Scientist: The target is the competence protein ComFB from Arcobacteraceae, or possibly one domain of it: MNVIEQLEKLLKTEVLIQVNEEIKVIEKFLLKQKDSEDLKVELDYMLDVKKYYEQVLLHIDKKILSEEDAVKILQDLEDMRDDEDDI

The starting nanobody is: QVKLEESGGGLVQAGGSLRLSCAASGSLLGFIKVGWFRQAPGKEREFVADIETIDGDTYYADSVKGRFTIYRDNYKNTVYLQMNSLKPEDTAVYYCNAKAPYRRRHYWGQGTQVTVSS

Predicted starting complex, target first:
Amino acid sequence: MNVIEQLEKLLKTEVLIQVNEEIKVIEKFLLKQKDSEDLKVELDYMLDVKKYYEQVLLHIDKKILSEEDAVKILQDLEDMRDDEDDI
Amino acid sequence: QVKLEESGGGLVQAGGSLRLSCAASGSLLGFIKVGWFRQAPGKEREFVADIETIDGDTYYADSVKGRFTIYRDNYKNTVYLQMNSLKPEDTAVYYCNAKAPYRRRHYWGQGTQVTVSS
């Protein structure tokens, strides 16, 4: 499986699922705390993340995402998971 | 490691023009957005403009709309802010900001001073 296919699979089967689940959790908390500025900021960030990865998938579908960029995005996703306590 | 290096600040007369540069140490596509904030003495840091890295959409604060233009050069991994029709009110330290799609991470440059004399 090439790097673009690996990235597409990761985004569809893991990343966007986790992002959507986190958005649902924040929305549930906002029902209890409708005026929380911290939760609104958090939601806005996660919506930006969702849009970013959806646009990456769109570029993969249109065959305009380069392998070099796919490697970089995939590395950042893997580093985020593996290197959270890198000191 | 992400590094953002601003340049292009300086002293300019009202009505003049200036171009700021923000050079990233890696690909711009690794960020959701790259853009500019500014902070004048005694004021809070405020949004100026940004560009979405994947689709290229741009956004501007109302106070700069029509006068400032943000754009990018993917070969140089650099985002530019062209500032025209400058006013004394535009005087501030301008900071480059890159928003990462992970860990709620924002990266900031050190800032570049823009001073507009009347």
């Amino acid at each position: 499986m090439n790097v673009i296919e690996q990235l597409e699979k990761l985004l569809k089967t893991e990343v966007l699922i986790q992002v959507n689940e986190e958005i649902k959790v924040i929305e549930k908390f906002l029902l209890k705390q409708k005026d929380s500025e911290d939760l609104k900021v958090e939601l806005d960030y996660m919506l930006d993340v969702k849009k970013y990865y959806e646009q990456v998938l769109l570029h993969i579908d249109k065959k305009i995402l380069s392998e070099e960029d796919a490697v970089k995005i995939l590395q950042d996703l893997e580093d985020m998971r593996d290197d959270e306590d890198d000191i | 490691q992400v590094k953002l290096e601003e340049s292009g600040g300086g002293l300019v007369q009202a009505g003049g023009s200036l171009r700021l540069s923000c050079a990233a140490s890696g690909s711009l596509l690794g960020f959701i957005k790259v853009g500019w904030f500014r902070q004048a003495p005694g004021k809070e840091r405020e949004f100026v403009a940004d560009i979405e890295t994947i689709d290229g959409d741009t956004y501007y604060a109302d106070s700069v709309k029509g006068r400032f233009t943000i754009y990018r050069d993917n070969y140089k991994n650099t985002v530019y802010l062209q500032m025209n029709s400058l006013k004394p009110e535009d005087t501030a330290v301008y900071y480059c900001n890159a928003k990462a799609p992970y860990r709620r991470r924002h990266y900031w440059g050190q800032g570049t001073q823009v001073t507009v004399s009347s």

How does it sit?

Colleague: All structures and binding changes here come from computation, not lab measurement. With each chain numbered sequentially, the binder's CDR1 lies against target D48, V49, Y52 and D69. CDR2 pairs with target K51 and covers the helix from Y52 to H59. CDR3 gathers around target Y45 and reaches E42, D76, M80 and D83.

Scientist: Take I to L at position 54, in CDR2, where isoleucine rests against target Y52, Q55, V56 and H59. Is that expected to increase affinity?

Colleague: Yes, an increase is expected, and this mutant becomes the current lead. Leucine keeps those neighbours and adds a backbone hydrogen bond to H59, perhaps because branching farther from the backbone lets the loop settle closer. Binder R105 also replaces R104 as the partner of target E42.

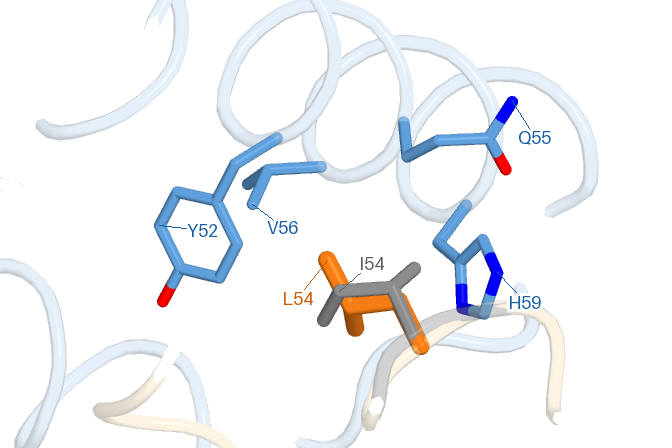
I to L at position 54 beside target Y52, Q55, V56 and H59, with the old side chain gray, the new orange and target residues blue. In every panel, a dashed line is a polar contact in that particular model; the text goes by what most predictions agree on, which may be fewer bonds.

Scientist: In CDR3, R103 forms a salt bridge with target D83. With R to S at position 103, does the mutant bind more tightly than the current lead?

Colleague: No, less tightly, by prediction. Serine only grazes target Y45 and seems too short to reach D83 from this pose.

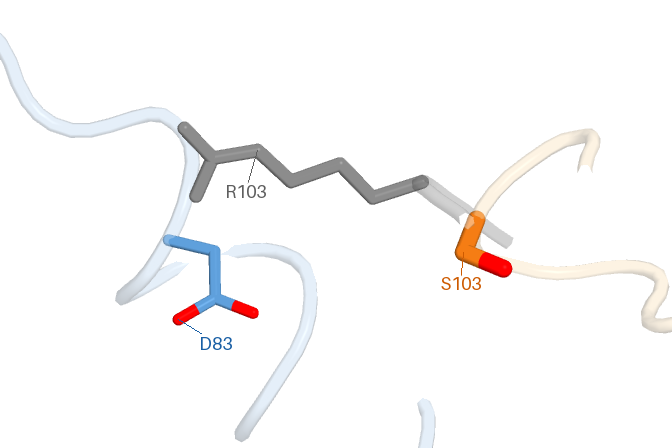
R to S at position 103, with target D83.

Scientist: I32, in CDR1, sits against target D48, V49 and Y52. Which way does I to L at position 32 shift affinity?

Colleague: Downward; affinity likely drops. Leucine touches the same residues, so the contacts don't explain it.

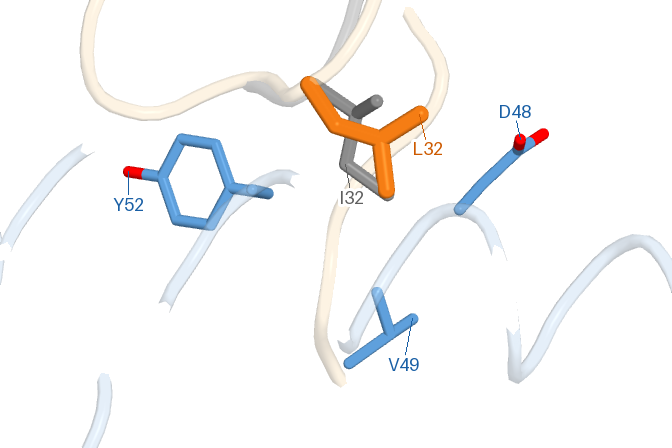
I to L at position 32, with target D48, V49 and Y52.

Scientist: A100, in CDR3, hydrogen-bonds through its backbone to target Y45. What happens to binding with A to R at position 100?

Colleague: It likely falls sharply. The complex can no longer be modelled with confidence. One possibility is that arginine is too bulky where the backbone approaches Y45.

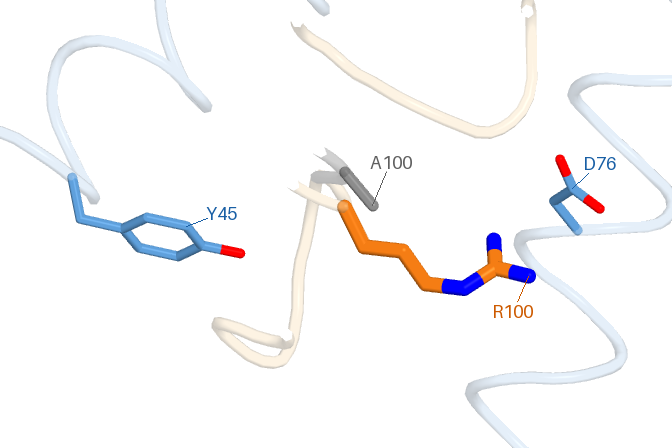
A to R at position 100, with target Y45 and D76.

Scientist: F31, in CDR1, just brushes target Y52. Where does F to D at position 31 land relative to the current lead?

Colleague: Below it in predicted binding. Aspartate is equally peripheral, while CDR3 contacts rearrange. The ring may support the loop, or added negative charge may suit this acidic target poorly.

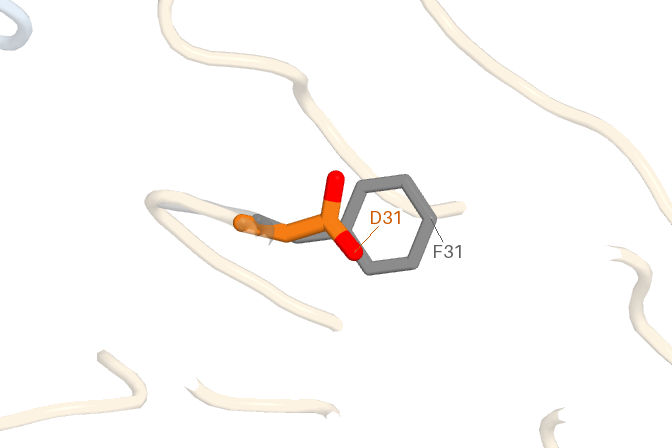
F to D at position 31, with no target residue near enough to draw.

Scientist: Y102, in CDR3, lies against target D76 and M80, with a backbone hydrogen bond to Y45. Should Y to N at position 102 raise affinity?

Colleague: No; essentially no change is expected. Asparagine keeps only the M80 contact, so the ring seems dispensable in this pose. The lead keeps tyrosine.

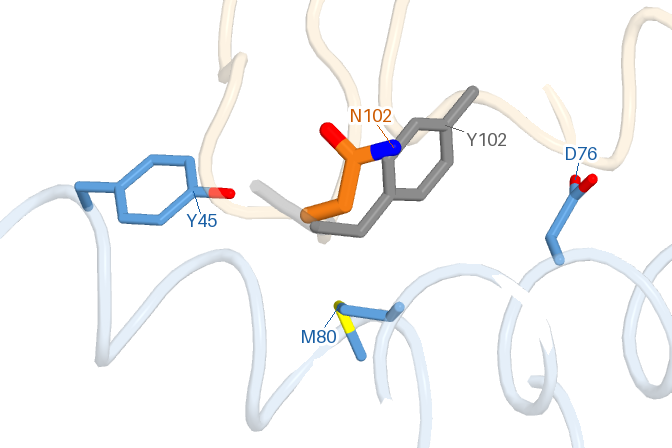
Y to N at position 102, with target Y45, D76 and M80.

Scientist: Back to R103 and its salt bridge with target D83. Does R to Q at position 103 give tighter binding?

Colleague: Yes, tighter binding is predicted, and this is now the current lead. Glutamine reaches D83 with a hydrogen bond, so a charge seems unnecessary here. Binder R104 takes target E42 back from R105 and also pairs with E22, which may contribute.

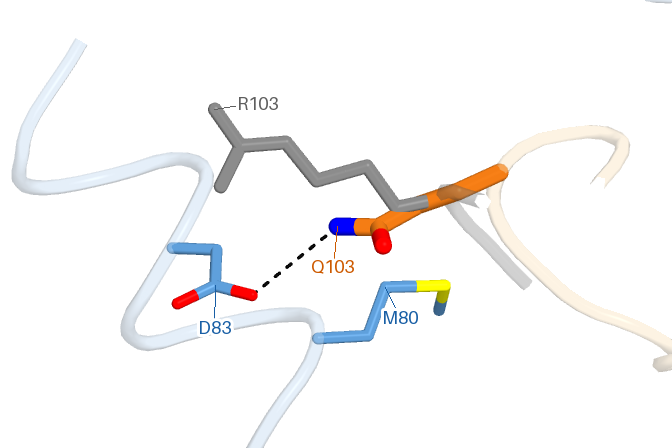
R to Q at position 103, with target M80 and D83.

Scientist: In this lead, I32 still meets target D48, V49 and Y52. Predict the direction for I to L at position 32.

Colleague: Downward again; affinity likely falls. Leucine keeps the same partners and binder K33 even gains a salt bridge with target D48, so the cause is unclear.

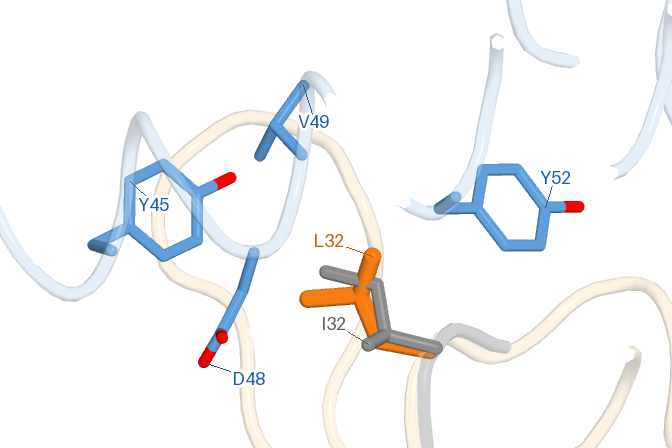
I to L at position 32, with target Y45, D48, V49 and Y52.

Scientist: G30, in CDR1, makes glancing contact with target Y52 and D76. What does G to T at position 30 do to binding?

Colleague: It likely stays put, and glycine remains. Threonine leans on target K72 and D76, but binder S27 loses its hydrogen bond to target D69, and binder D57 its salt bridge to target K51. These changes may cancel.

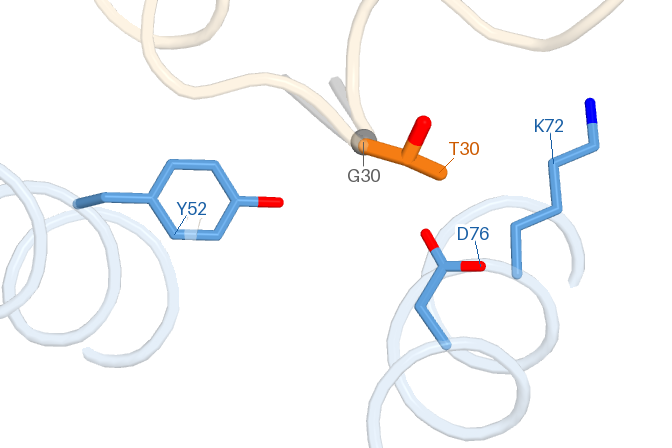
G to T at position 30, with target Y52, K72 and D76.

Scientist: K33, also in CDR1, hardly contacts target D48. Where does K to R at position 33 land?

Colleague: On par with the current lead in predicted binding, so it isn't kept. Arginine forms a salt bridge with D48, but an extra ion pair may earn little once both partners shed water.

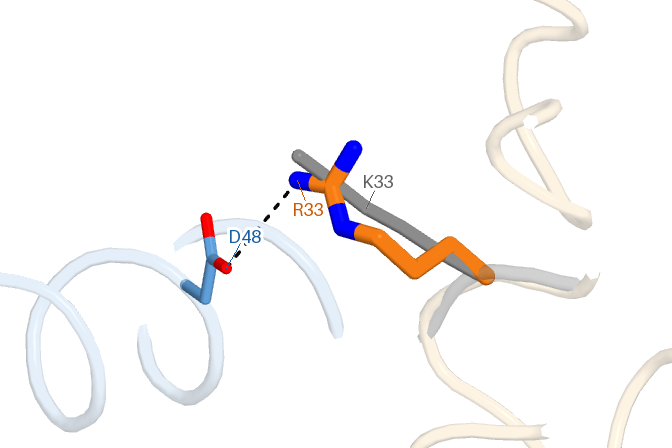
K to R at position 33, with target D48.

Scientist: Binder E52, in CDR2, has a salt bridge with target K51. Is E to R at position 52 expected to increase affinity?

Colleague: No; a decrease is expected. Arginine pairs with target D48 instead. In this setting, that apparently doesn't repay losing K51 and putting a positive charge near it.

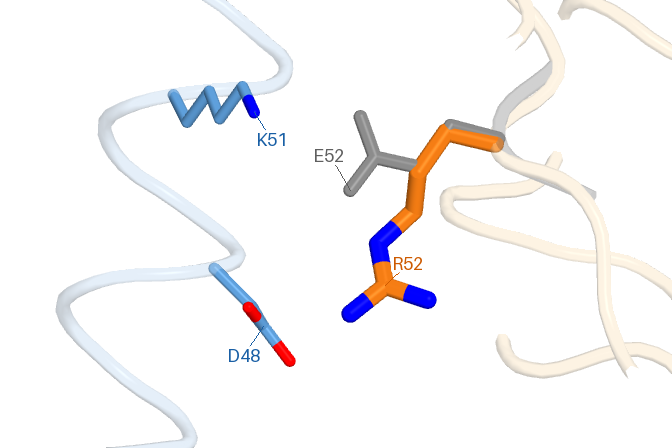
E to R at position 52, with target D48 and K51.

Scientist: L54 contacts target Y52, Q55, V56 and H59, with its backbone bonded to H59. Does L to H at position 54 bind more tightly?

Colleague: No, far less tightly in the prediction. The neighbours remain but the hydrogen bond goes. Isoleucine lacked it too, so the size of the drop suggests a polar ring also fits this partly greasy patch badly.

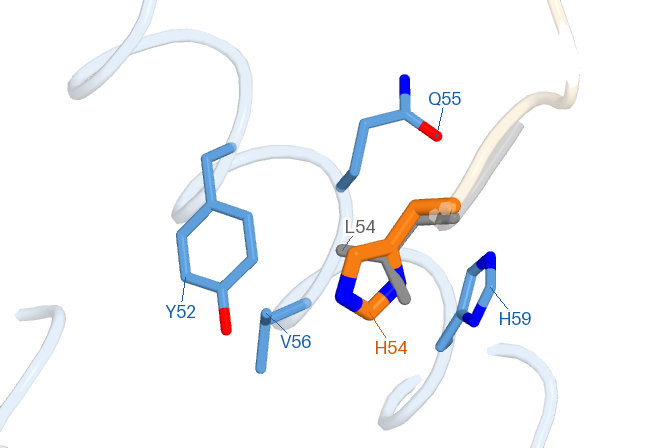
L to H at position 54, with target Y52, Q55, V56 and H59.

Scientist: Now combine I to L at position 32, E to R at position 52 and Q to S at position 103. The old residues meet, respectively, the target's D48, V49 and Y52 patch, its K51 and its D83. Which way does affinity move?

Colleague: Upward; affinity likely rises, and all three pass into the current lead. The pose shifts. L32 trades target V49 for Y45, R52 pairs with target D48, and S103 hydrogen-bonds to target D76 and, backbone to backbone, to D82. Binder Y102 gains target L77, while L54 loses its hydrogen bond to target H59. Each new residue lowered predicted binding when introduced alone in earlier leads, so they probably suit the new pose jointly; none can be credited separately.

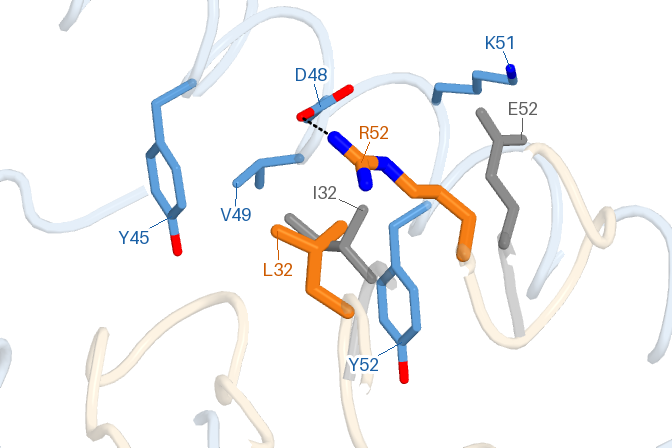
I to L at position 32 and E to R at position 52, with target Y45, D48, V49, K51 and Y52.

Scientist: G30 now skims target Y52, K72 and I73. What happens with G to T at position 30 here?

Colleague: Binding likely goes down steeply. Threonine rests on K72, while binder Y102 loses its packing against target D76 and S103 its backbone bond to target D82. The earlier pose tolerated threonine; this one may lack room for it.

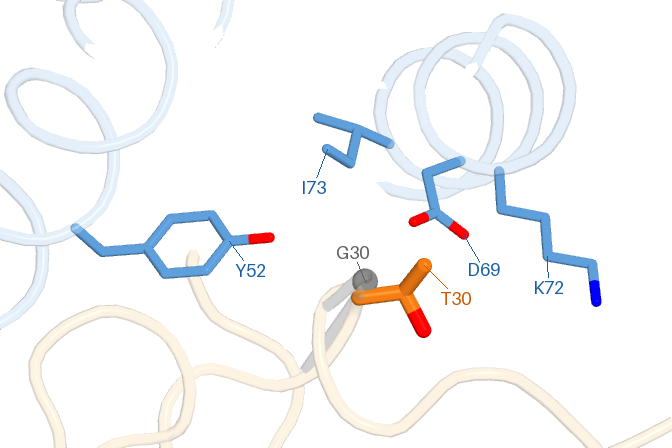
G to T at position 30, with target Y52, D69, K72 and I73.

Scientist: H106, in CDR3, lies against target D86. Where does H to D at position 106 land?

Colleague: Below the current lead in predicted binding. Aspartate finds no lasting partner, plausibly being repelled by the target's acidic tail. Binder Y102 and S103 also lose their backbone bonds to target D76.

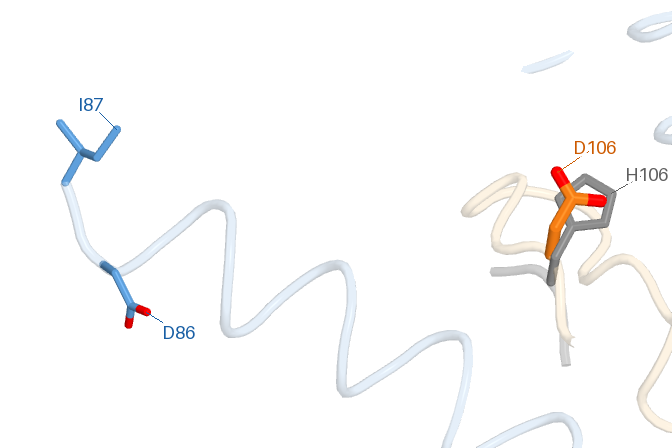
H to D at position 106, with target D86 and I87.

Scientist: Consider K to R at position 99, P to I at position 101 and Y to M at position 102, together in CDR3. K99 touches target Y45 and D86; P101 touches target Y45, Y52 and Y53; Y102 touches target D76 and L77. Should affinity increase?

Colleague: No; a large decrease is expected. R99 keeps only Y45, I101 adds target V49 and D76, and M102 moves to target V19, Y53 and M80. Binder S103 loses its bond to target D82. Removing proline may loosen the loop, but the three effects can't be separated.

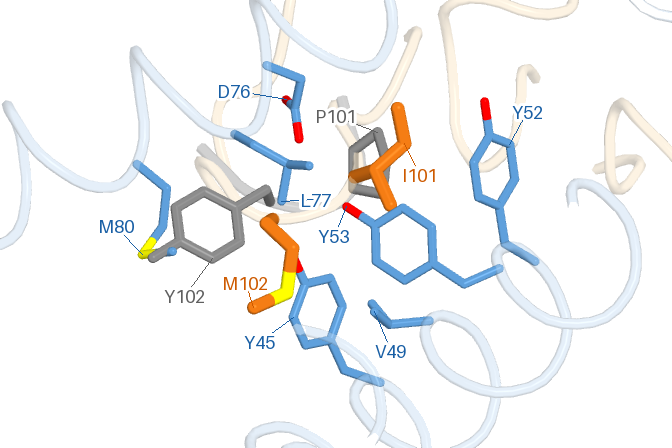
P to I at position 101 and Y to M at position 102, with target Y45, V49, Y52, Y53, D76, L77 and M80.

Scientist: R104, in CDR3, pairs with target E42 and lies against Y45 and D82, close to the like charge of R81. Does R to Y at position 104 bind more tightly?

Colleague: No, it is predicted to bind much less tightly. Tyrosine keeps only Y45, the pose moves, and binder L32 leaves target Y45 and Y52. The E42 salt bridge probably anchors the loop, outweighing any repulsion from R81.

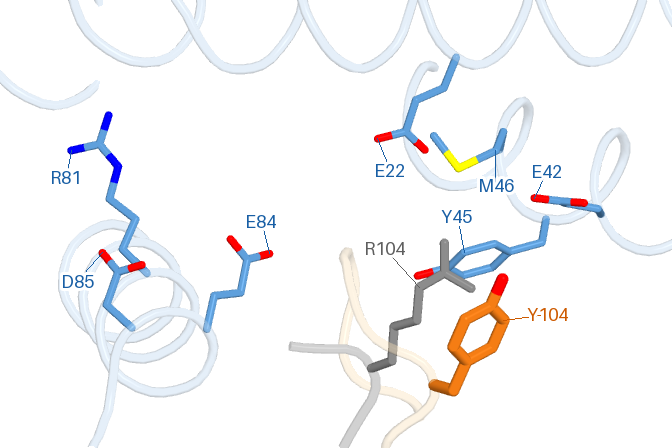
R to Y at position 104, with target E22, E42, Y45, M46, R81, E84 and D85.

Scientist: S103 hydrogen-bonds to target D76 and D82. Predict the direction for S to H at position 103.

Colleague: Downward; affinity likely drops a long way. Histidine merely rests on target M80, those bonds vanish and the binder repositions. Longer residues fitted here in the earlier pose, but this one seems to need a small hydrogen-bonding group.

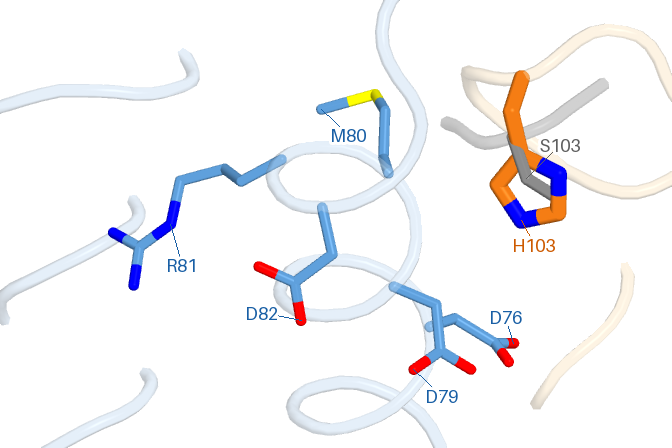
S to H at position 103, with target D76, D79, M80, R81 and D82.

Scientist: Take S to N at position 27, in CDR1, with L to R at position 32 and S to H at position 103. S27 hydrogen-bonds to target D69, L32 lies against target Y45, D48 and Y52, and S103 holds target D76 and D82. What happens to binding?

Colleague: It likely plummets, and no reliable pose emerges. H103 was already very damaging alone. Arginine may also disturb the packing at position 32, but neither it nor N27 is tested separately.

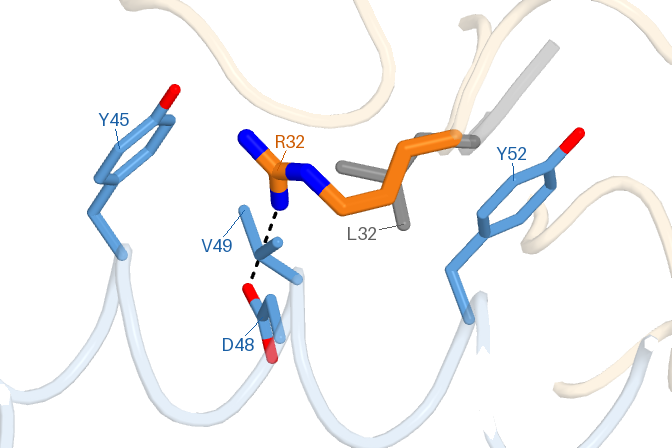
L to R at position 32, with target Y45, D48, V49 and Y52.

Scientist: Which design comes out best overall?

Colleague: The one carrying L32, R52, L54 and S103, with a confidently modelled interface and predicted binding far above the start: QVKLEESGGGLVQAGGSLRLSCAASGSLLGFLKVGWFRQAPGKEREFVADIRTLDGDTYYADSVKGRFTIYRDNYKNTVYLQMNSLKPEDTAVYYCNAKAPYSRRHYWGQGTQVTVSS

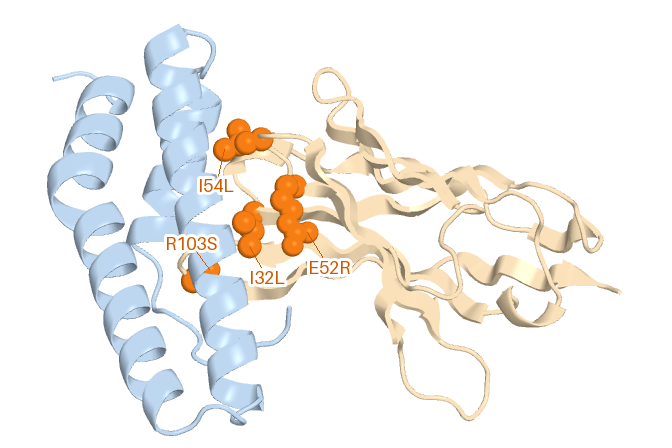
The final complex, with the target pale blue, the binder pale orange and side chains that differ from the start as orange spheres.

Scientist: So what does this target want from a binder?

Colleague: The predictions favor nonpolar packing along the helix bearing target Y45 and Y52, surrounded by polar anchors. That means leucine at binder position 54, and L32, R52 and S103 as a set, with the small serine bonding to target D76 and D82. They favor keeping G30 and A100 small and a positive residue at 104 for target E42. The best design also retains P101 and Y102, while its D55 and D57 pair with target K51.

They disfavor histidine at 54 or 103, arginine at 100, tyrosine at 104, and aspartate at 31 or 106. An added salt bridge alone guarantees nothing, and a mutation's predicted effect in one pose may not carry over to another.